# Shaping a nanobody against an LprI-domain protein

A helical proline, its ring offering a small nonpolar surface, sits where the starting nanobody meets its target, a lysozyme inhibitor LprI N-terminal domain-containing protein from Acetobacteraceae. All structures and binding effects here are computed, not measured.

Target sequence: MKPVWVLFLAIYLLASPAGAQTIRTDYPACDLMAQHELVGTVGAEITDPQQAHIAERANILQADIGTARKARRISQRLADRLWRKVEDVRKNANTLKRNQAFLGAAERASYDRQLDSIAGTLCR

Starting nanobody: DVQLVESGGGVVQPGGSLRLSCVASGYIFRFFLAGWYRQAPGKEREKVAHIYYSGSTNYADSAKGRFTISRDESKNTVYLQMNSLRPEDTAAYYCRALLPGSPDYYWGQGTLVTVSS

Predicted complex (target, then binder):
Amino acid sequence: MKPVWVLFLAIYLLASPAGAQTIRTDYPACDLMAQHELVGTVGAEITDPQQAHIAERANILQADIGTARKARRISQRLADRLWRKVEDVRKNANTLKRNQAFLGAAERASYDRQLDSIAGTLCR
Amino acid sequence: DVQLVESGGGVVQPGGSLRLSCVASGYIFRFFLAGWYRQAPGKEREKVAHIYYSGSTNYADSAKGRFTISRDESKNTVYLQMNSLRPEDTAAYYCRALLPGSPDYYWGQGTLVTVSS
Repeated sequence: MKPVWVLFLAIYLLASPAGAQTIRTDYPACDLMAQHELVGTVGAEITDPQQAHIAERANILQADIGTARKARRISQRLADRLWRKVEDVRKNANTLKRNQAFLGAAERASYDRQLDSIAGTLCR
Repeated sequence: DVQLVESGGGVVQPGGSLRLSCVASGYIFRFFLAGWYRQAPGKEREKVAHIYYSGSTNYADSAKGRFTISRDESKNTVYLQMNSLRPEDTAAYYCRALLPGSPDYYWGQGTLVTVSS
């Protein structure tokens, strides 16, 4: 009796290779999984943990934009635009926290998606 | 101004271990992010490991299970413990940190690791 499992398994275990990764290892902001897991520092100025998370991501992403500009990997105009978009996310999160005294998980996820889009433009 | 100084590099045989240290001189004791990078001759610099202020860590695939990044805040020091070293780990290893109040990363001068028979 011949094992049928060997032929079947060999045929269906060929997975397509993942697309070529273009993630730059010098840019922590490009590791979106790690960035989503950041735990921000809560203190006197930022008392909400979700607000602190957004602020920490913004700090890292703005530094990485600056690094990319100094390496001339992006134009000054693009660097300025991306930096301002990050600053707008930070300011919007701060305003929302001030208005409702906290950030919920849904609001954090929305701000994370906005930061992901900005990072995607930097990390291409 | 802050300076990062690496030490602990050297020549080891395959399967050996080294511990790299990165001391931050000056009065700054906190970072948003610190990490180790390496550059082999003729290659681009690549991430080895990151450690965030929270203590969360992130490793390159080539380092997972063999290397451990850690810190001692009282000594302003970040460490890289490298075990089970292989010839392909031969590189200059650089410490990098993002500090509060700075728009830029700080880099160390590098320490050379050579893994050979």

Numbering runs sequentially along each chain, not by an antibody scheme. Swaps are always in the binder, and each variant is built on and compared with the incumbent, the best design so far.

## Variant 1

Problem: What does Y52M/Y53D/Y105K, in CDR2 and CDR3, do?

Solution: Predicted affinity falls sharply. Binder Tyr52 hydrogen-bonds to target Gln35 and packs on Leu38 and Ile60, Tyr53 rests on target Thr41, and Tyr105 hydrogen-bonds to target Asp64. Without these rings no reliable pose emerges, perhaps because too much packing surface disappears.

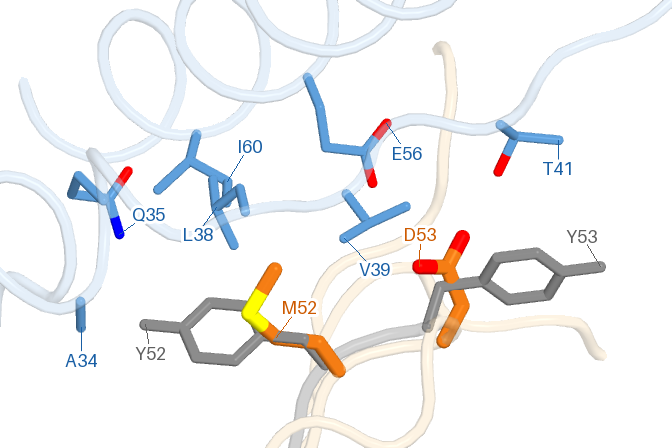
Y52M/Y53D on the earlier pose near target Gln35, Leu38 and Thr41, with old side chains gray, new ones orange and target residues blue. Here and below, any dashes link polar atoms that lie close in one sampled model; the text counts only contacts that most of the models share.

## Variant 2

Problem: How does H50Q/R96Y/L98D, also in CDR2 and CDR3, fare?

Solution: It is predicted to destabilize the complex severely. Binder His50 and Arg96 normally lean on target Pro28, and Leu98 covers target Ile60 and Ala63. The new pose is uncertain, but a carboxylate would plausibly suit that nonpolar patch poorly.

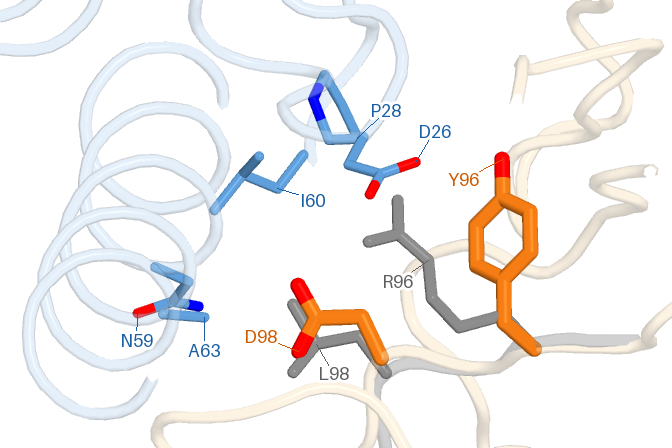
L98D/R96Y on the earlier pose, near target Pro28, Ile60 and Ala63.

## Variant 3

Problem: What follows from Y52I/N58D in CDR2 with R96F in CDR3?

Solution: The set is expected to reduce affinity greatly, and no trustworthy pose results. Isoleucine and phenylalanine cannot repeat the old hydrogen bonds to target Gln35 and the Asp26 backbone. Binder Asn58 bonds to target Asp31, which may repel an aspartate.

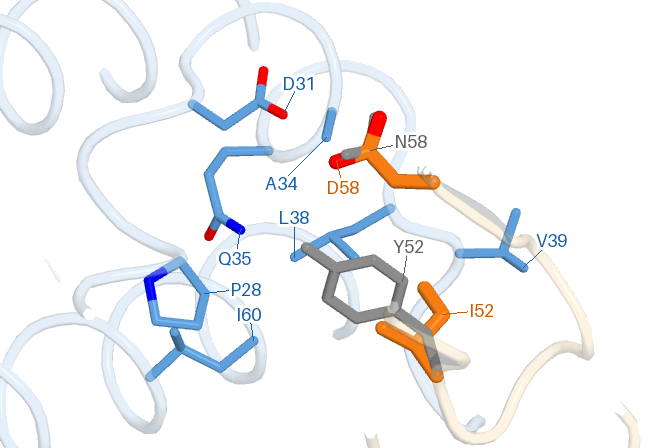
Y52I/N58D on the earlier pose, near target Asp31, Gln35 and Leu38.

## Variant 4

Problem: What about Y52L/S54N, entirely within CDR2?

Solution: Predicted affinity drops steeply, again without a dependable pose. Leucine may fit the space by target Leu38 and Ile60 less well than a ring, or asparagine may crowd target Val39, where binder Ser54 packs.

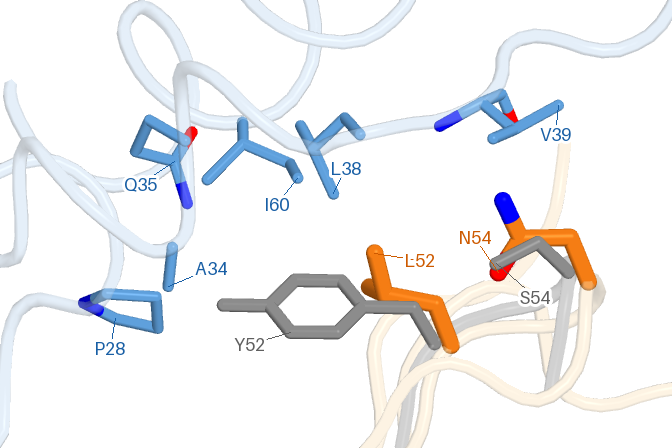
Y52L/S54N on the earlier pose, near target Leu38, Val39 and Ile60.

## Variant 5

Problem: What happens with Y52F in CDR2 and P103N in CDR3?

Solution: Predicted affinity rises greatly, making this the incumbent. Binder Phe52 gives up the bond to target Gln35 but still packs on Leu38. Where proline only grazes the target, Asn103 hydrogen-bonds to target Gln62 and packs on Asn59 and Trp83. That polar anchor may help, though the swaps arrive together and the pose shifts, with framework Lys47 now bonding to the target's Thr25 backbone.

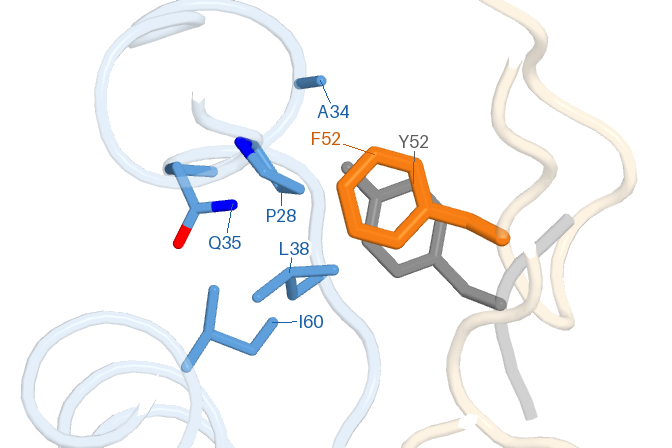
Y52F near target Gln35, Leu38 and Ile60.

## Variant 6

Problem: How do I28T/F32L in CDR1 and P100R in CDR3 fare?

Solution: They are expected to enhance affinity and are carried forward. Binder position 28 has no lasting contact either way, and Leu32 retains target Glu56 and Ile60 while releasing Leu38. Arg100, far longer than proline, reaches target Thr41 to pack and hydrogen-bond. Binder Tyr53 also gains a bond to the target's Val39 backbone, so a better grip on this loop may be responsible.

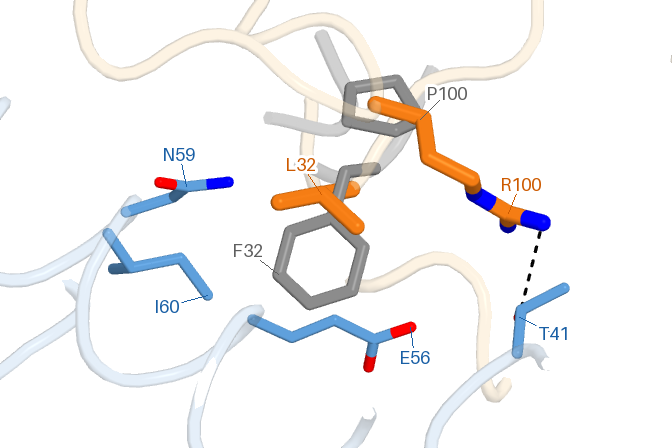
F32L/P100R near target Thr41, Glu56 and Ile60, with the old binder laid onto the new pose.

## Variant 7

Problem: What comes of L33V/S56G/D104E, one swap per CDR?

Solution: The trio is predicted to stabilize the complex and becomes the incumbent. Binder Val33 keeps target Pro28 but loses Ile60, Gly56 drops a faint contact, and Glu104 lacks aspartate's salt bridge to target Lys70. These contacts do not explain the gain.

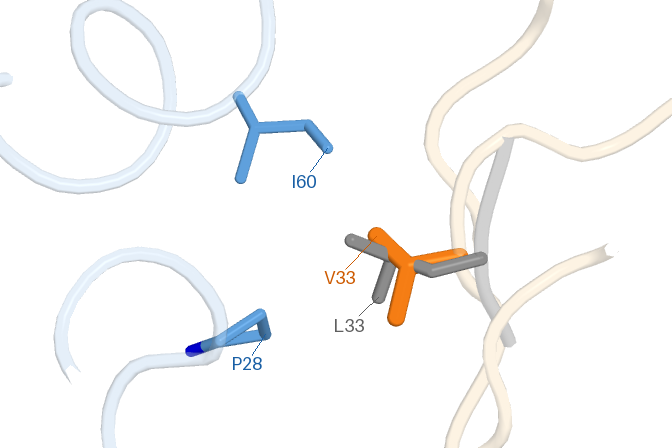
L33V near target Pro28 and Ile60.

## Variant 8

Problem: What does L32S/Y53Q/L98G, again spanning all three CDRs, do?

Solution: Predicted affinity falls a long way. Binder Ser32 adds a hydrogen bond to target Glu56, but Gln53 loses tyrosine's bonds to target Glu56 and the Gly40 backbone. Gly98 no longer covers target Ile60 and Ala63, and the new bonding probably cannot repay such losses.

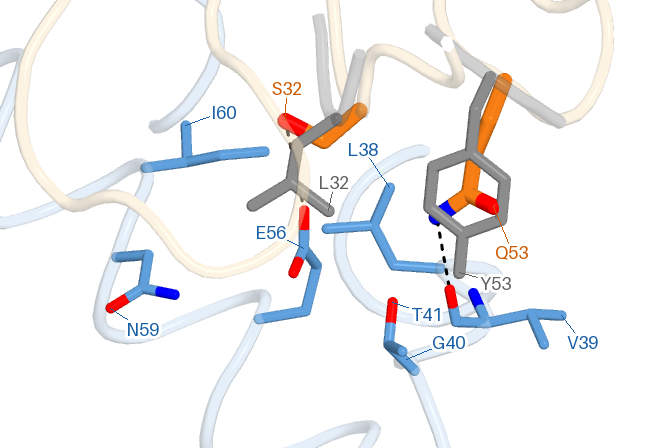
Y53Q/L32S near target Gly40, Glu56 and Ile60.

## Variant 9

Problem: How does Y53F/N58D in CDR2 combine with L98Q in CDR3?

Solution: The combination is expected to reduce affinity heavily. The nanobody docks differently: its Phe53 loses steady contact, and Gln98 leaves target Ile60 and Ala63 to bond with the Glu37 and Val39 backbone. Binder Asp58, formerly a mostly idle asparagine, lands near target Asp64, where like charges probably repel.

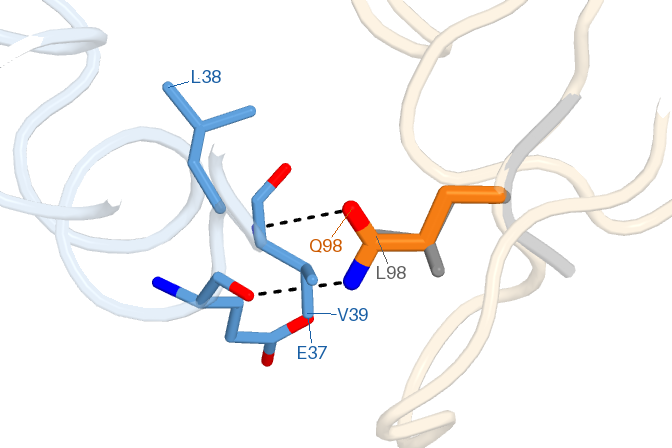
L98Q near target Glu37, Leu38 and Val39, with the old binder laid onto the new pose.

## Variant 10

Problem: What of Y53A in CDR2 with S102Y/Y105M in CDR3?

Solution: This is predicted to destabilize the complex strongly. Binder Ala53 loses tyrosine's contacts, and Tyr102 merely brushes target Asn59, as serine does. Met105 keeps target Ala63 but loses the bond to Asp64; binder Arg96 forms a salt bridge there, apparently without compensating.

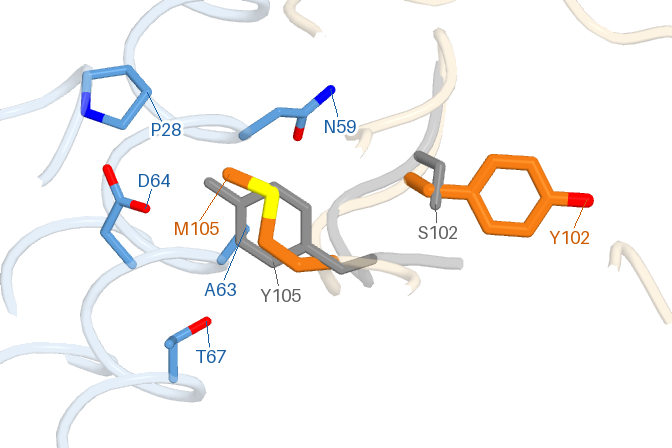
Y105M/S102Y near target Asn59, Ala63 and Asp64.

## Variant 11

Problem: What happens with F52M/Y53V in CDR2 and E104F in CDR3?

Solution: Predicted affinity is essentially unchanged, so the incumbent stays. Binder Met52 and Val53 only skim surfaces the rings pack on, including target Pro28 and Leu38, while position 104 remains marginal. New bonds from binder Arg96 and Arg100 to target Thr67 and Thr41 may compensate. Neither ring appears indispensable.

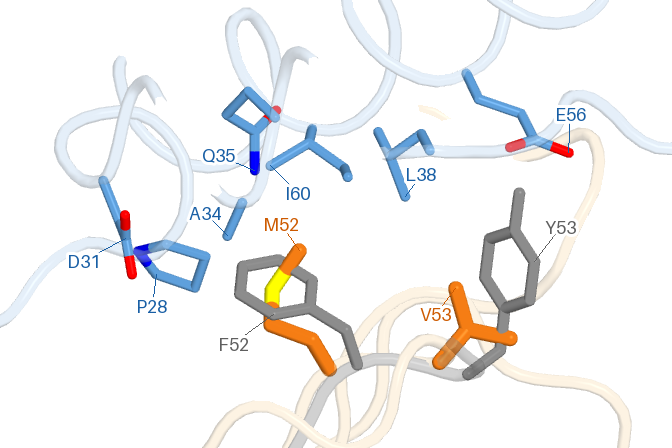
F52M/Y53V near target Pro28, Leu38 and Ile60.

## Variant 12

Problem: What does G101T/Y105F, within CDR3, do?

Solution: Predicted affinity falls substantially. Binder Phe105 packs on target Pro28 and Ala63 but has no hydroxyl for Asp64. Thr101 makes no steady contact, and binder Tyr53 loses its bonds to the target backbone. The missing hydroxyl or a loop stiffened by replacing glycine could be the cause.

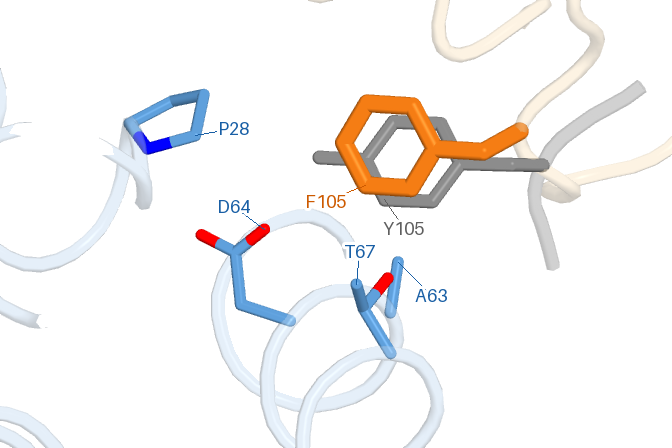
Y105F near target Pro28, Ala63 and Asp64.

## Variant 13

Problem: How does the CDR3 pair L98M/N103W fare?

Solution: It is expected to reduce affinity drastically, with no credible pose. Tryptophan may be too bulky where binder Asn103 bonds to target Gln62 and, backbone to backbone, to Ala63. Methionine may also fit target Ile60 less snugly than leucine.

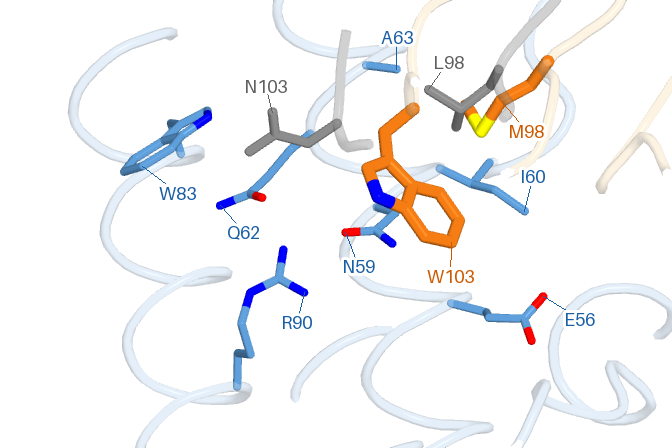
N103W/L98M near target Ile60, Gln62 and Ala63.

## Variant 14

Problem: What follows from H50S/F52W in CDR2 and R96H in CDR3?

Solution: A large fall in predicted affinity follows. Binder Ser50 loses histidine's packing on target Pro28, and His96 loses arginine's light contacts. Trp52 keeps target Pro28 and Ala34 but not Ile60, and its bulk may be why neighboring Tyr53 loses its bonds to the target backbone.

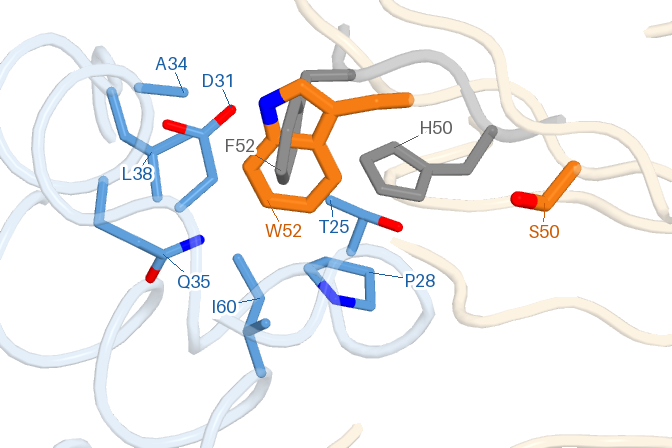
F52W/H50S near target Pro28, Ala34 and Ile60.

## Variant 15

Problem: What about Y53L/N58K in CDR2 with N103Y in CDR3?

Solution: These swaps are predicted to destabilize the complex considerably. Binder Leu53 forfeits tyrosine's hydrogen bonds, and Lys58 scarcely reaches target Asp31. Tyr103 still packs on target Asn59 but loses the bonds to Gln62 and Ala63, suggesting that packing alone is insufficient there.

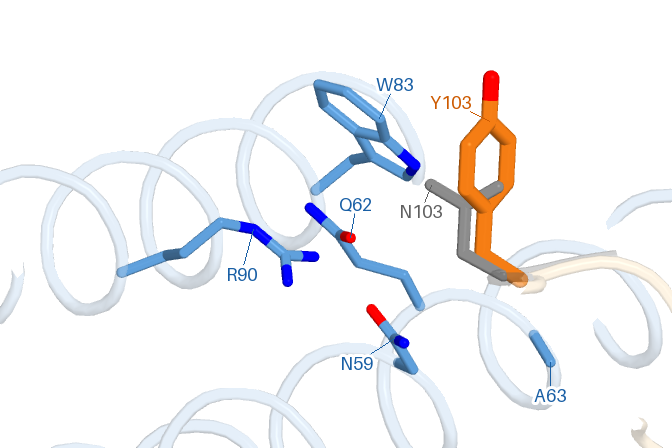
N103Y near target Asn59, Gln62 and Ala63.

## Variant 16

Problem: What comes of L32M in CDR1 and F52V/Y53F in CDR2?

Solution: Predicted affinity falls. The pose shifts, binder Met32 and Val52 both lose target Ile60, and Phe53 finds no stable partner. Binder Val33 picks up that isoleucine, but probably replaces only part of the lost packing.

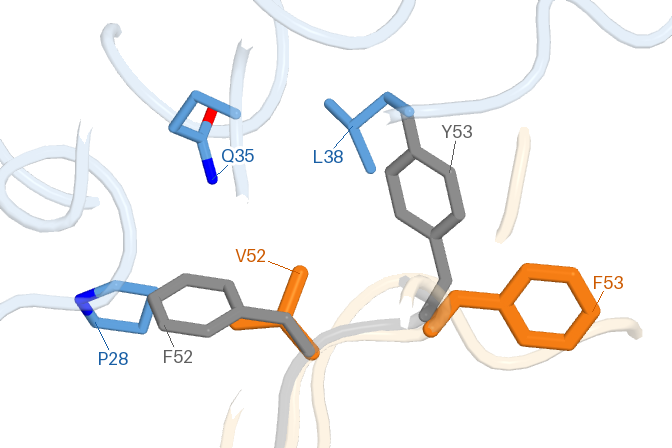
F52V/Y53F near target Pro28 and Leu38, with the old binder laid onto the new pose.

## Variant 17

Problem: How does L98Y/R100Y, in CDR3, fare?

Solution: It is expected to reduce affinity sharply, leaving the pose unresolved. Rigid rings may not fit where binder Leu98 meets target Ile60 and Ala63, and flexible Arg100 meets target Thr41.

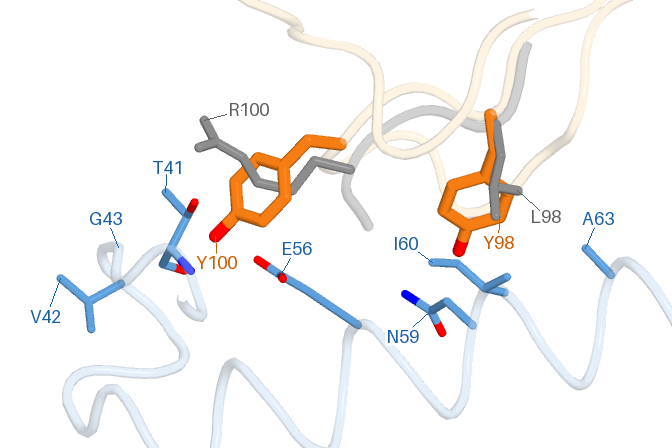
L98Y/R100Y on the earlier pose, near target Thr41, Ile60 and Ala63.

## Variant 18

Problem: What does R100G/N103Q/Y105N do in CDR3?

Solution: Predicted affinity falls steeply as the pose shifts. Binder Gly100 abandons target Thr41, and Gln103 keeps only the bond to target Gln62. Asn105 trades target Asp64 for bonds to Thr67 and the Ala63 backbone, which probably cannot replace the ring's packing.

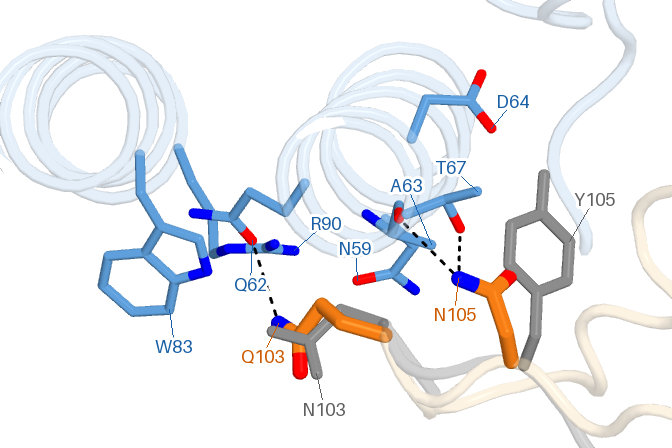
N103Q/Y105N near target Gln62, Ala63, Asp64 and Thr67.

## What the target wants

The best design is variant 7, carrying I28T/F32L/L33V/Y52F/S56G/P100R/N103-bearing CDR3 changes, namely P103N and D104E. Its interface is confidently modelled, and its predicted affinity is far above the start's.

Final nanobody: DVQLVESGGGVVQPGGSLRLSCVASGYTFRFLVAGWYRQAPGKEREKVAHIFYSGGTNYADSAKGRFTISRDESKNTVYLQMNSLRPEDTAAYYCRALLRGSNEYYWGQGTLVTVSS

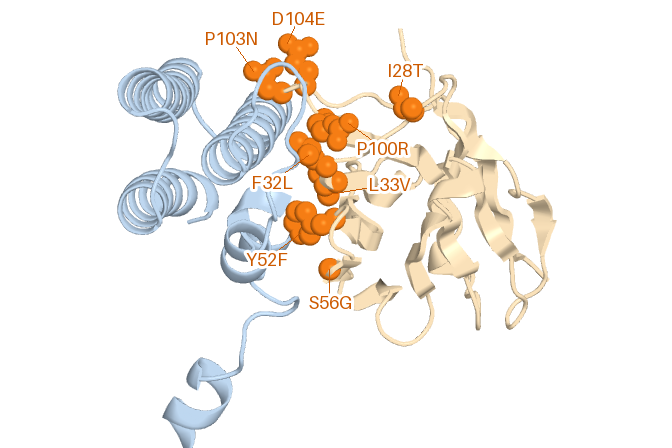
The final complex, with the target pale blue, the binder pale orange and side chains that differ from the start as orange spheres.

The predictions favor close packing over target Pro28, Ile60 and Ala63, supplied by binder Leu32, Val33, His50, Phe52 and especially Leu98. Around this patch they favor well-placed polar groups: binder Asn103 for target Gln62, Tyr105 for target Asp64, and framework Lys47 for the target's Thr25 backbone. Binder Tyr53 and Arg100 hold the target's Leu38 to Thr41 loop, although one variant with Met52 and Val53 does about as well.

The predictions disfavor replacing binder Leu98 or Tyr105, enlarging Asn103, and placing aspartate at binder position 58 against this acidic surface. Because every variant combines swaps, these preferences are inferences from recurring patterns.